# Designing a minibinder against a Rap1a immunity protein domain

The target is a Rap1a immunity protein domain-containing protein from Sphingomonadaceae.

Target sequence: MATVMPRPSFMFVPATLIAACLAAAPADAAMTVSTFLSRAQPLRDQGMMAVLDPDFQVLKAEADNAKHQLRAEDAQRRAAGKPPIACVPEGEKIGITDMLDGLAALPARDKRLPLKDGYARVLAKRFPCR

Starting binder sequence: MSLEERIRRLQNDPDFEELSRKEPEDRTEEPVEAFIRILRKYPDEIRELERLQREGGLPPDSPVLREAAELLERIGRYLFDDDFGGLASEREQQ

Predicted structure:
């Protein structure tokens, strides 16, 4: 199966990506909601032992990156005078189970979104402004 | 050996002491690192504690088991909860 898109660009190393699958998400492209959900399901089944699974660190990094991207986008929207993404109370935490359930409940069209945008949809629904 | 005795051994492990530190300035590493070592050393004990918590079977009169279960719950919240507070306009966000 040909791999889809390395970060350097498809022109540099088209042949070297044959071995890489969706597990090595395209360079610089964020993991989609659907891929995140699919890869998270086996970890949910493991409970706390999931921390030992190699995919745990990958998915944690994707989630951390999505949160980082979301905070950066929120900051840029404030600077531009645009509406905030969501209005989350100070100190509010969302457990991974609640986030995964929120992402799973998104409409099918939204599951193609980058993980950051899925997070934004879940947060906007749970913590609407005004 | 009883689960309580096995958990007591886990609680005496230096990795468990590291994991039990609540304040970030008291820690010498990310909590996930100590937790990984605990899981590798005591996998059956952690599974049984998690099962008992899930099923409501923790003996009410065992401080050892209750303390260990409370730590696991705290660590689970620490490792798996995402802090989105301050994302929005409740306070300064920039």
């Amino acid at each position: 199966m040909a791999t889809v898109m390395p970060r350097p660009s498809f022109m540099f190393v088209p042949a070297t990506l044959i071995a890489a699958c969706l597990a090595a998400a395209p360079a610089d492209a964020a993991m989609t909601v659907s891929t995140f959900l699919s890869r998270a399901q086996p970890l949910r089944d493991q409970g706390m032992m999931a921390v030992l699974d190699p995919d745990f660190q990958v998915l944690k990094a994707e989630a951390d990156n999505a949160k980082h991207q979301l905070r950066a986008e929120d900051a840029q929207r404030r600077a531009a005078g645009k509406p905030p993404i969501a209005c989350v109370p100070e100190g509010e935490k969302i457990g991974i189970t609640d986030m995964l359930d929120g992402l799973a409940a998104l409409p099918a069209r939204d599951k193609r979104l980058p993980l950051k945008d899925g997070y934004a949809r879940v947060l906007a629904k749970r913590f609407p402004c005004r | 050996m009883s689960l309580e005795e096995r958990i007591r051994r886990l609680q005496n492990d230096p990795d468990f002491e590291e994991l039990s530190r609540k304040e970030p300035e008291d820690r010498t590493e990310e909590p996930v690192e100590a937790f990984i070592r605990i899981l590798r050393k005591y996998p059956d004990e952690i599974r049984e504690l998690e099962r008992l918590q899930r099923e409501g079977g923790l003996p009410p009169d065992s401080p050892v088991l209750r303390e260990a279960a409370e730590l696991l719950e705290r660590i689970g919240r620490y490792l798996f909860d995402d802090d989105f507070g301050g994302l929005a306009s409740e306070r300064e966000q920039q």

All structures and binding outcomes here are computed predictions, not measurements.

## Trial 1: G85F/A88E

Q: The starting binder is the first template, meaning the best design so far. How does it fare with the loop mutations G85F/A88E?

A: It ranks worse. The backbone of binder Gly85 hydrogen-bonds to target Arg71 and Glu92, and that of binder Ala88 to target Arg78. These bonds disappear as the binder repositions: its Phe85 lies against target Met99 and Tyr119, while its Glu88 only grazes target Val88. Either mutation could be responsible, and neither is kept.

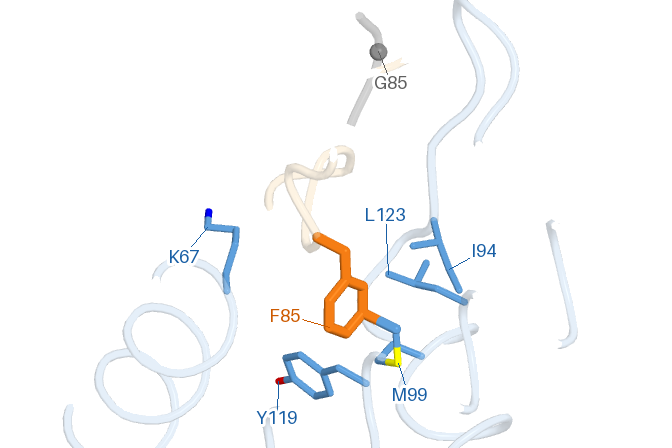
G85F near target Met99 and Tyr119, with the old binder superimposed on the new pose; in close-ups, old side chains are gray, new ones orange and target residues blue. Each close-up shows one of several predicted models, with close polar atoms joined by dashes; some don't hold up in repeat predictions, and the text doesn't count them.

## Trial 2: S89V

Q: What does S89V do further along the loop?

A: The design ranks about the same. Binder Ser89 rests against target Arg78, whereas valine hardly reaches it, suggesting that this contact contributes little. The template keeps serine.

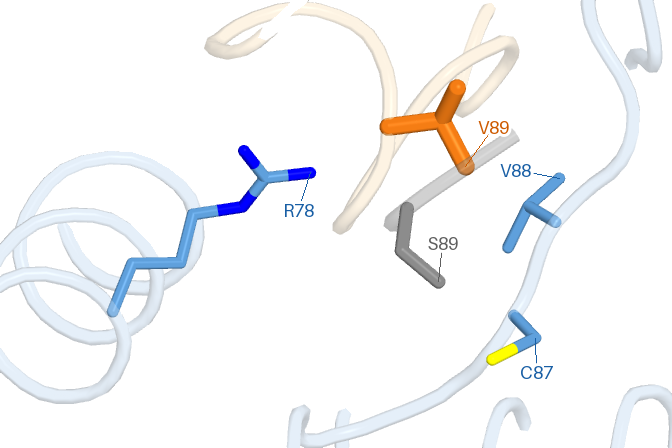
S89V with target Arg78, Cys87 and Val88.

## Trial 3: L87P

Q: How does proline compare with leucine at loop position 87?

A: L87P is computed to be unfavorable. Binder Leu87 nestles among target Leu70, Arg71, Asp74 and Val88, but proline merely brushes target Glu90. Binder Gly85 also loses its bond to target Arg71. Proline's short, rigid ring probably both vacates the pocket and distorts the loop, so leucine stays.

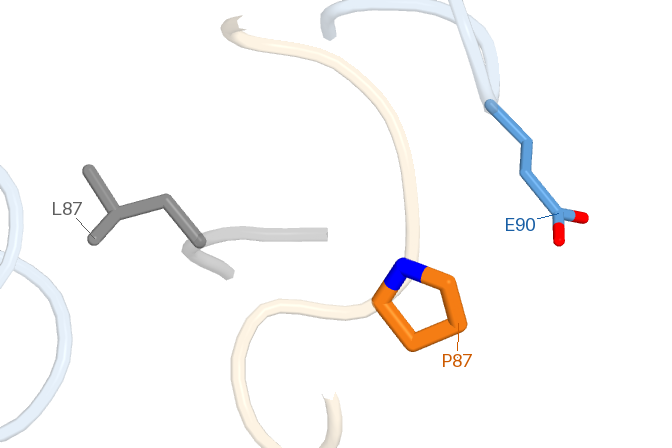
L87P beside target Glu90, with the old binder superimposed.

## Trial 4: L87F/A88G

Q: What happens when the loop takes L87F/A88G?

A: The modelled interaction gets stronger, and this becomes the template. Binder Phe87 keeps leucine's partners, adds target Ala86 and Leu123, and forms a backbone hydrogen bond with target Val88. The backbone at binder position 88 now bonds to target Asp74 instead of Arg78. The larger ring may fill the pocket more fully while glycine lets the loop settle, but their contributions cannot be separated.

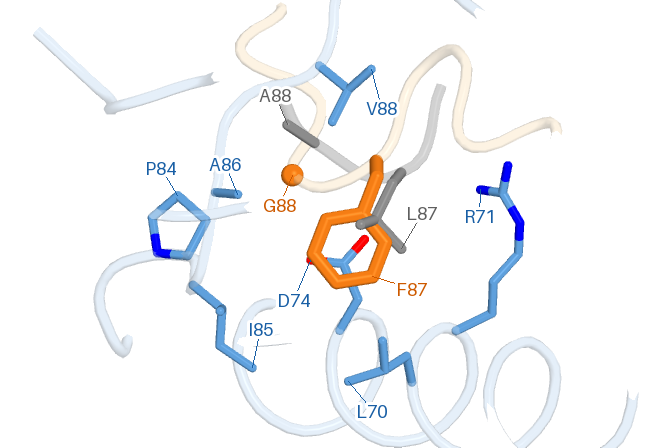
L87F/A88G among target Leu70, Arg71, Asp74, Ala86 and Val88.

## Trial 5: E90K

Q: How does the charge reversal E90K in the loop rank?

A: It ranks worse and is not kept. Neither glutamate nor lysine at binder position 90 touches the target consistently. Far away, binder Phe35 and Ile36 lose contact with target Val51, and Ile36 with target Leu52. The local contacts do not explain the result.

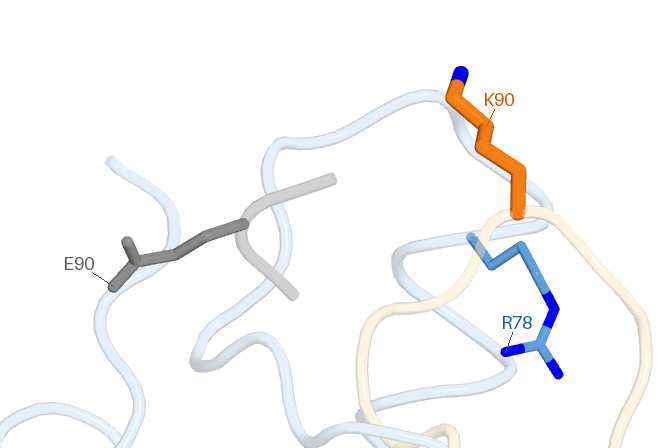
E90K and target Arg78, with the old binder superimposed.

## Trial 6: I36E/F87K

Q: What follows from I36E in helix 3 together with F87K in the loop?

A: The modelled interaction gets weaker, so the template stands. Binder Glu36 still touches target Val51 and Leu52, though it brings a charge to these nonpolar residues. Binder Lys87 abandons phenylalanine's pocket for a salt bridge with target Glu90. The emptied pocket is a plausible cause, although I36E may contribute.

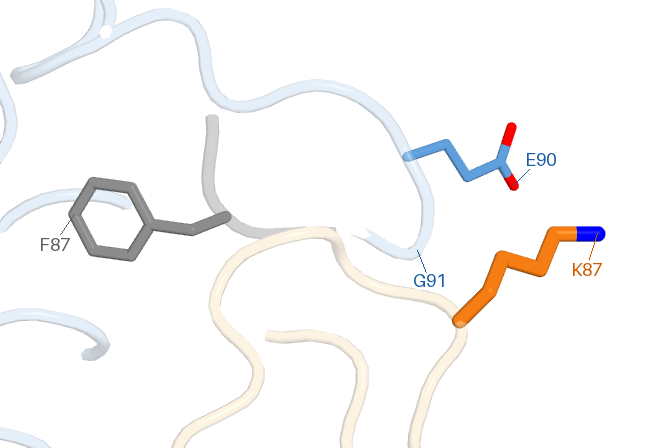
F87K near target Glu90 and Gly91, with the old binder superimposed.

## Trial 7: L39T/L72R

Q: How does the binder respond to L39T in helix 3 and L72R in helix 5?

A: It ranks far worse, and both leucines stay. Binder Leu39 covers target Met49, Val51 and Leu52, while the smaller threonine reaches only target Met48. Binder Leu72 leans on that same Met48, but arginine just skims target Gly47. Together, the polar replacements probably leave this hydrophobic patch poorly covered.

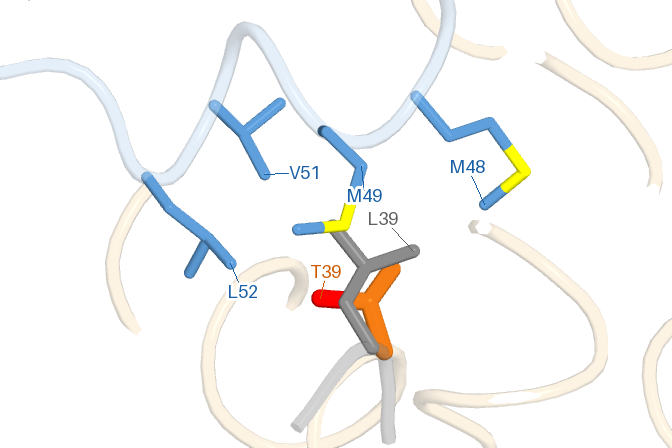
L39T with target Met48, Met49, Val51 and Leu52.

## Trial 8: F84E/E90Q

Q: What is the effect of the loop pair F84E/E90Q?

A: It is computed to be strongly unfavorable and is dropped. Binder Phe84 sits among target Lys67, Leu70, Val88, Tyr119 and Leu123. Glutamate hydrogen-bonds to Tyr119 and touches target Ile94, but loses Lys67, Leu70 and Val88. Binder position 90 remains without a lasting partner. Placing a charge in a largely nonpolar pocket is the likelier cost, though it is not tested alone.

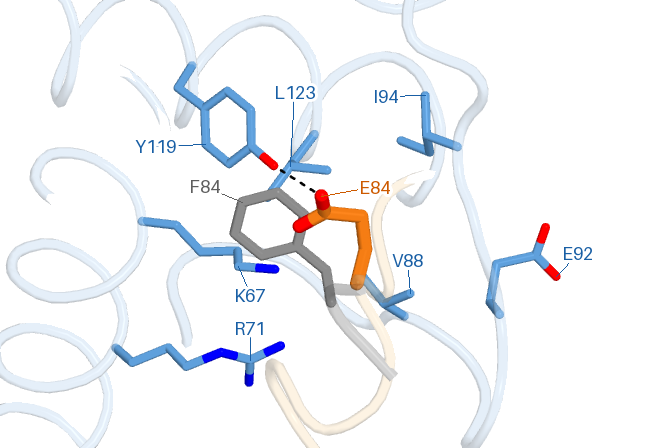
F84E with target Lys67, Val88, Ile94, Tyr119 and Leu123.

## Trial 9: F84M/G88V

Q: Where does the loop pair F84M/G88V leave the design?

A: It ranks worse, and the template is unchanged. Binder Met84 remains in the pocket and gains target Ile94, but no longer reaches target Leu70 or Val88. Valine at binder position 88 makes only faint contacts and lacks glycine's backbone bond to target Asp74. A looser pocket fit, a stiffer loop or both could account for this.

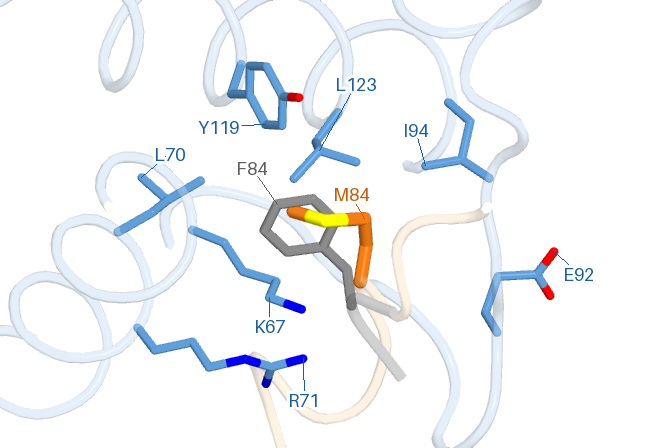
F84M with target Lys67, Leu70, Ile94, Tyr119 and Leu123.

## Trial 10: E50W/G88H

Q: What comes of combining E50W in helix 4 with G88H in the loop?

A: The modelled interaction gets much weaker, and neither mutation is kept. Binder Glu50 hydrogen-bonds to the backbone of target Met48; tryptophan stays against target Gly47 and Met48 but loses that bond. Binder His88 retains the backbone bond to target Asp74 and adds contacts with target Arg77, Arg78, Lys82 and Pro84. Extra contacts thus need not improve a design, though the pair leaves the cause open.

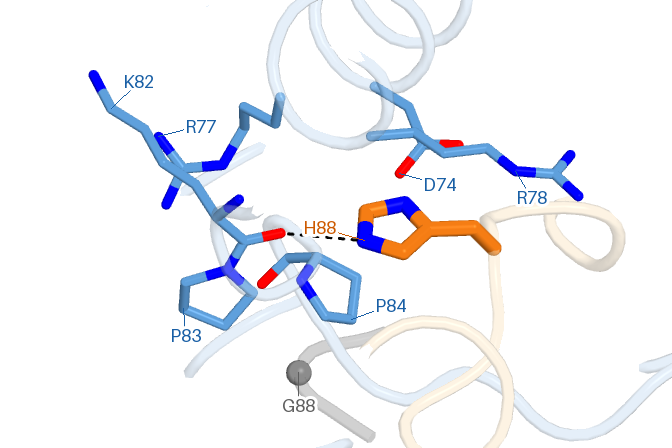
G88H among target Asp74, Arg77, Arg78, Lys82 and Pro84, with the old binder superimposed.

## Trial 11: D83R/G88Y

Q: How does the loop fare with D83R/G88Y?

A: The design ranks far worse and is set aside. Binder Asp83 touches target Lys93 and bonds through its backbone to target Arg71, whereas arginine only brushes target Lys60 and Asp64. Binder Tyr88 lies against target Lys93, losing glycine's bond to target Asp74, and the binder docks differently. A positive charge among basic neighbors, or added bulk, may dislodge the loop.

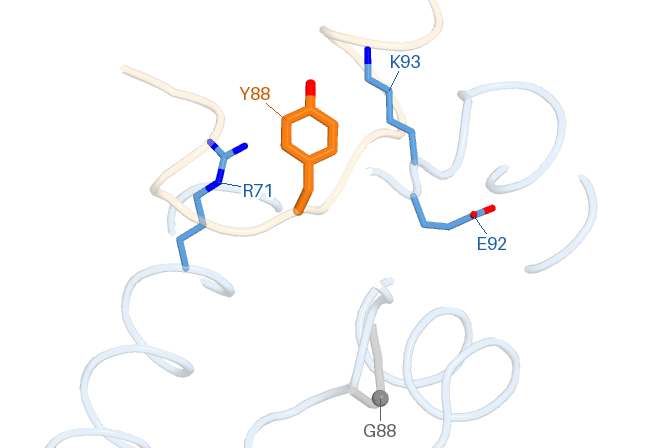
G88Y near target Arg71, Glu92 and Lys93, with the old binder superimposed.

## Trial 12: D61R/E90K

Q: What happens with two charge reversals in loop regions, D61R/E90K?

A: The pair is computed to be favorable and enters the template. Neither position holds a lasting target contact before or after, and binder Arg91 loses a salt bridge with target Glu90, so the contacts do not explain the gain. E90K alone ranks worse on the same template, which points to D61R, by itself or in combination.

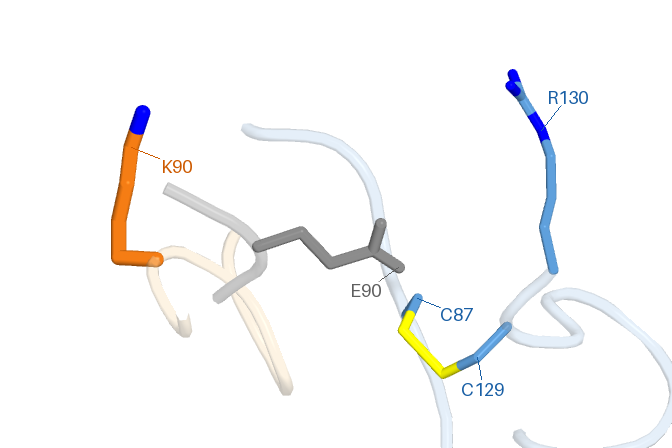
E90K with target Cys87, Cys129 and Arg130.

## Trial 13: E50L

Q: What does leucine do in place of binder Glu50 in helix 4?

A: With E50L, the modelled interaction gets much weaker. Leucine still touches target Met48, but loses target Gly47 and cannot hydrogen-bond to the Met48 backbone. As tryptophan also lacks that bond, the site seems to need a polar partner more than hydrophobic bulk. Glutamate stays.

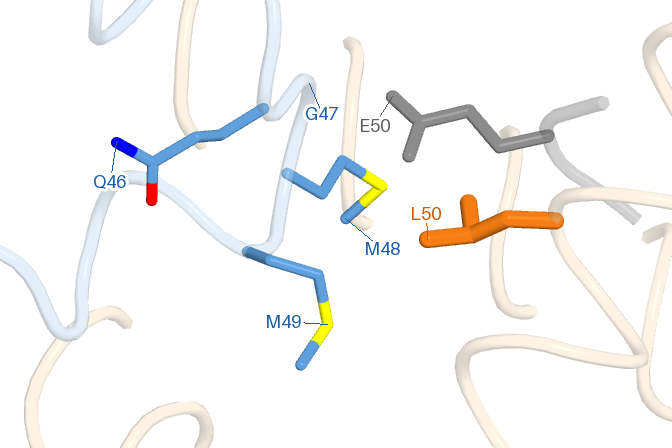
E50L with target Gln46, Gly47, Met48 and Met49.

## Trial 14: G85R

Q: How does G85R in the loop compare with the template?

A: It ranks worse, so glycine remains. Binder Arg85 keeps the backbone bond to target Arg71 but loses the one to target Glu92. Its side chain lies along target Glu90, Glu92 and Lys93, close to the lysine's like charge. The Glu92 bond also vanishes with phenylalanine here, suggesting that large side chains disrupt the close backbone approach.

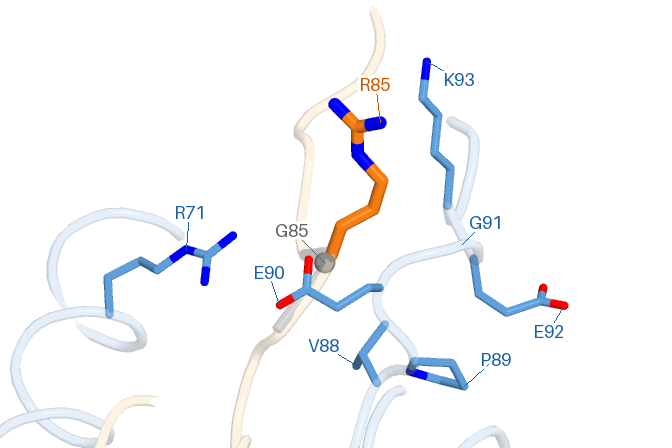
G85R with target Arg71, Glu90, Glu92 and Lys93.

## Trial 15: E50D

Q: What is the result of shortening the acid in helix 4 with E50D?

A: The modelled interaction is essentially unchanged, and the template keeps glutamate. Binder Asp50 preserves the contacts with target Gly47 and Met48, including the bond to the Met48 backbone. The carboxylate appears to matter more than side-chain length.

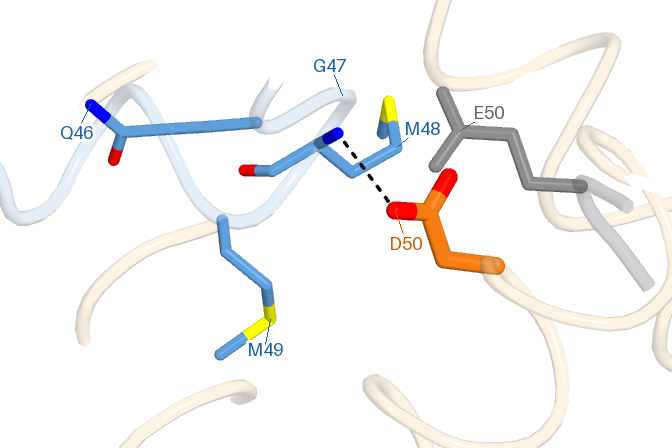
E50D with target Gln46, Gly47, Met48 and Met49.

## Trial 16: E50G

Q: And what does E50G do at the same position?

A: It is computed to be strongly unfavorable and is discarded. Glycine loses all of glutamate's steady contacts, and binder Leu39 slips off target Met49. Glycine may also loosen the helix, but the feature it shares with leucine and tryptophan is the missing bond to target Met48.

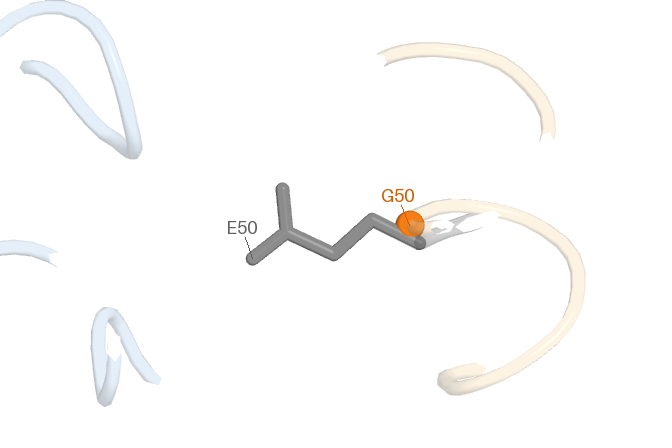
E50G with the old binder superimposed and no target residue near enough to be drawn.

## Trial 17: G76F

Q: How does G76F in helix 5 affect the design?

A: It ranks better and becomes the template. Binder Gly76 scarcely reaches target Met48, whereas phenylalanine fits against target Met48, Val51 and Ile96. Binder Leu39 gains contact with target Met48 and Val51 as binder Phe35 gives them up. The ring probably fills a hydrophobic gap that glycine leaves open.

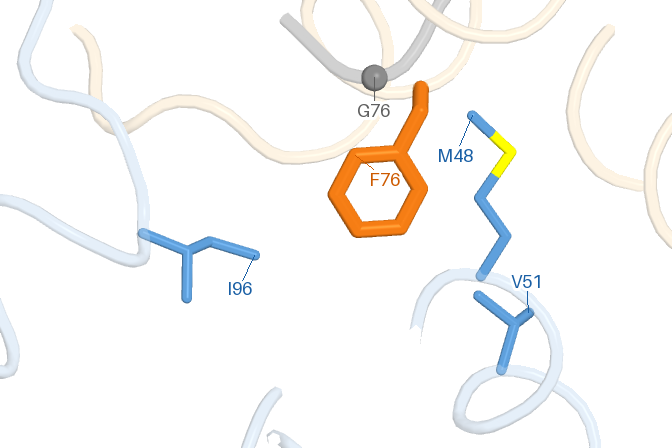
G76F with target Met48, Val51 and Ile96.

## Trial 18: F80L/D83Q

Q: What follows from F80L in helix 5 with D83Q in the loop?

A: The modelled interaction gets weaker, and neither mutation is kept. Binder Phe80 spans target Val51, Phe56, Lys60 and Ile96, while leucine holds only Phe56 and Ile96. Binder Gln83 keeps the backbone bond to target Arg71 but loses aspartate's contact with target Lys93. Reduced nonpolar coverage or the missing negative charge could each contribute.

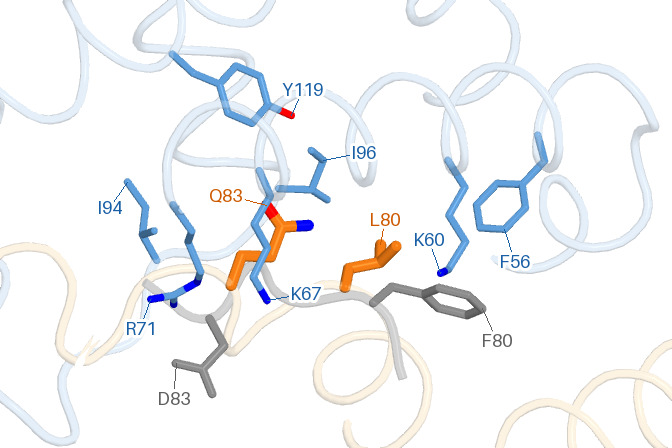
F80L/D83Q with target Phe56, Lys60, Arg71 and Ile96.

## What this target wants from a binder

The best design comes from trial 17 and carries D61R/G76F/L87F/A88G/E90K. It ranks far better than the start, and its interface is predicted with confidence.

Final binder sequence: MSLEERIRRLQNDPDFEELSRKEPEDRTEEPVEAFIRILRKYPDEIRELERLQREGGLPPRSPVLREAAELLERIFRYLFDDDFGGFGSKREQQ

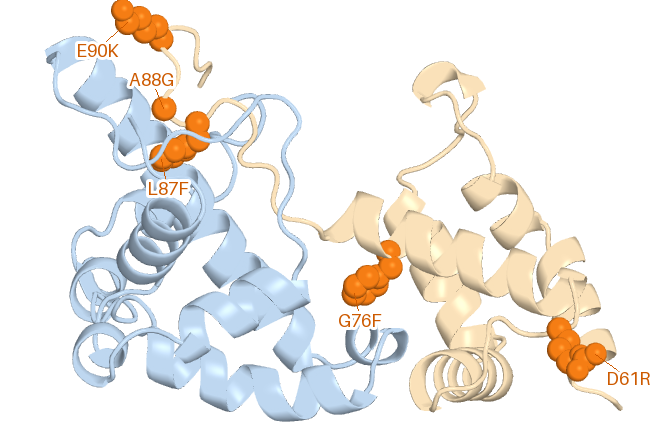
The final complex, with the target pale blue, the binder pale orange and side chains that differ from the start as orange spheres.

On the binder's helices, the predictions favor large nonpolar side chains. Binder Leu39, Leu72, Phe76 and Phe80 cover the patch formed by target Met48, Met49, Val51, Leu52, Phe56 and Ile96. Beside them, binder position 50 favors glutamate or aspartate, either of which can hydrogen-bond to the target's Met48 backbone.

In the loop, the predictions favor aromatic anchors separated by a flexible backbone. Binder Phe84 and Phe87 occupy the pocket region around target Leu70, Val88 and Leu123. Binder Gly85, Gly86 and Gly88 make backbone hydrogen bonds with target Arg71, Asp74, Val88, Pro89 and Glu92, while binder Asp82 and Asp83 meet target Lys67 and Lys93, respectively. Binder position 89 tolerates valine, and the benefit of D61R/E90K remains unexplained.

The predictions disfavor removing the acid at binder position 50, putting proline at 87 or placing arginine at 85. With less certainty, because the mutations come in pairs, they also argue against shrinking or charging the hydrophobic anchors, replacing binder Asp83 and adding bulk at binder position 88.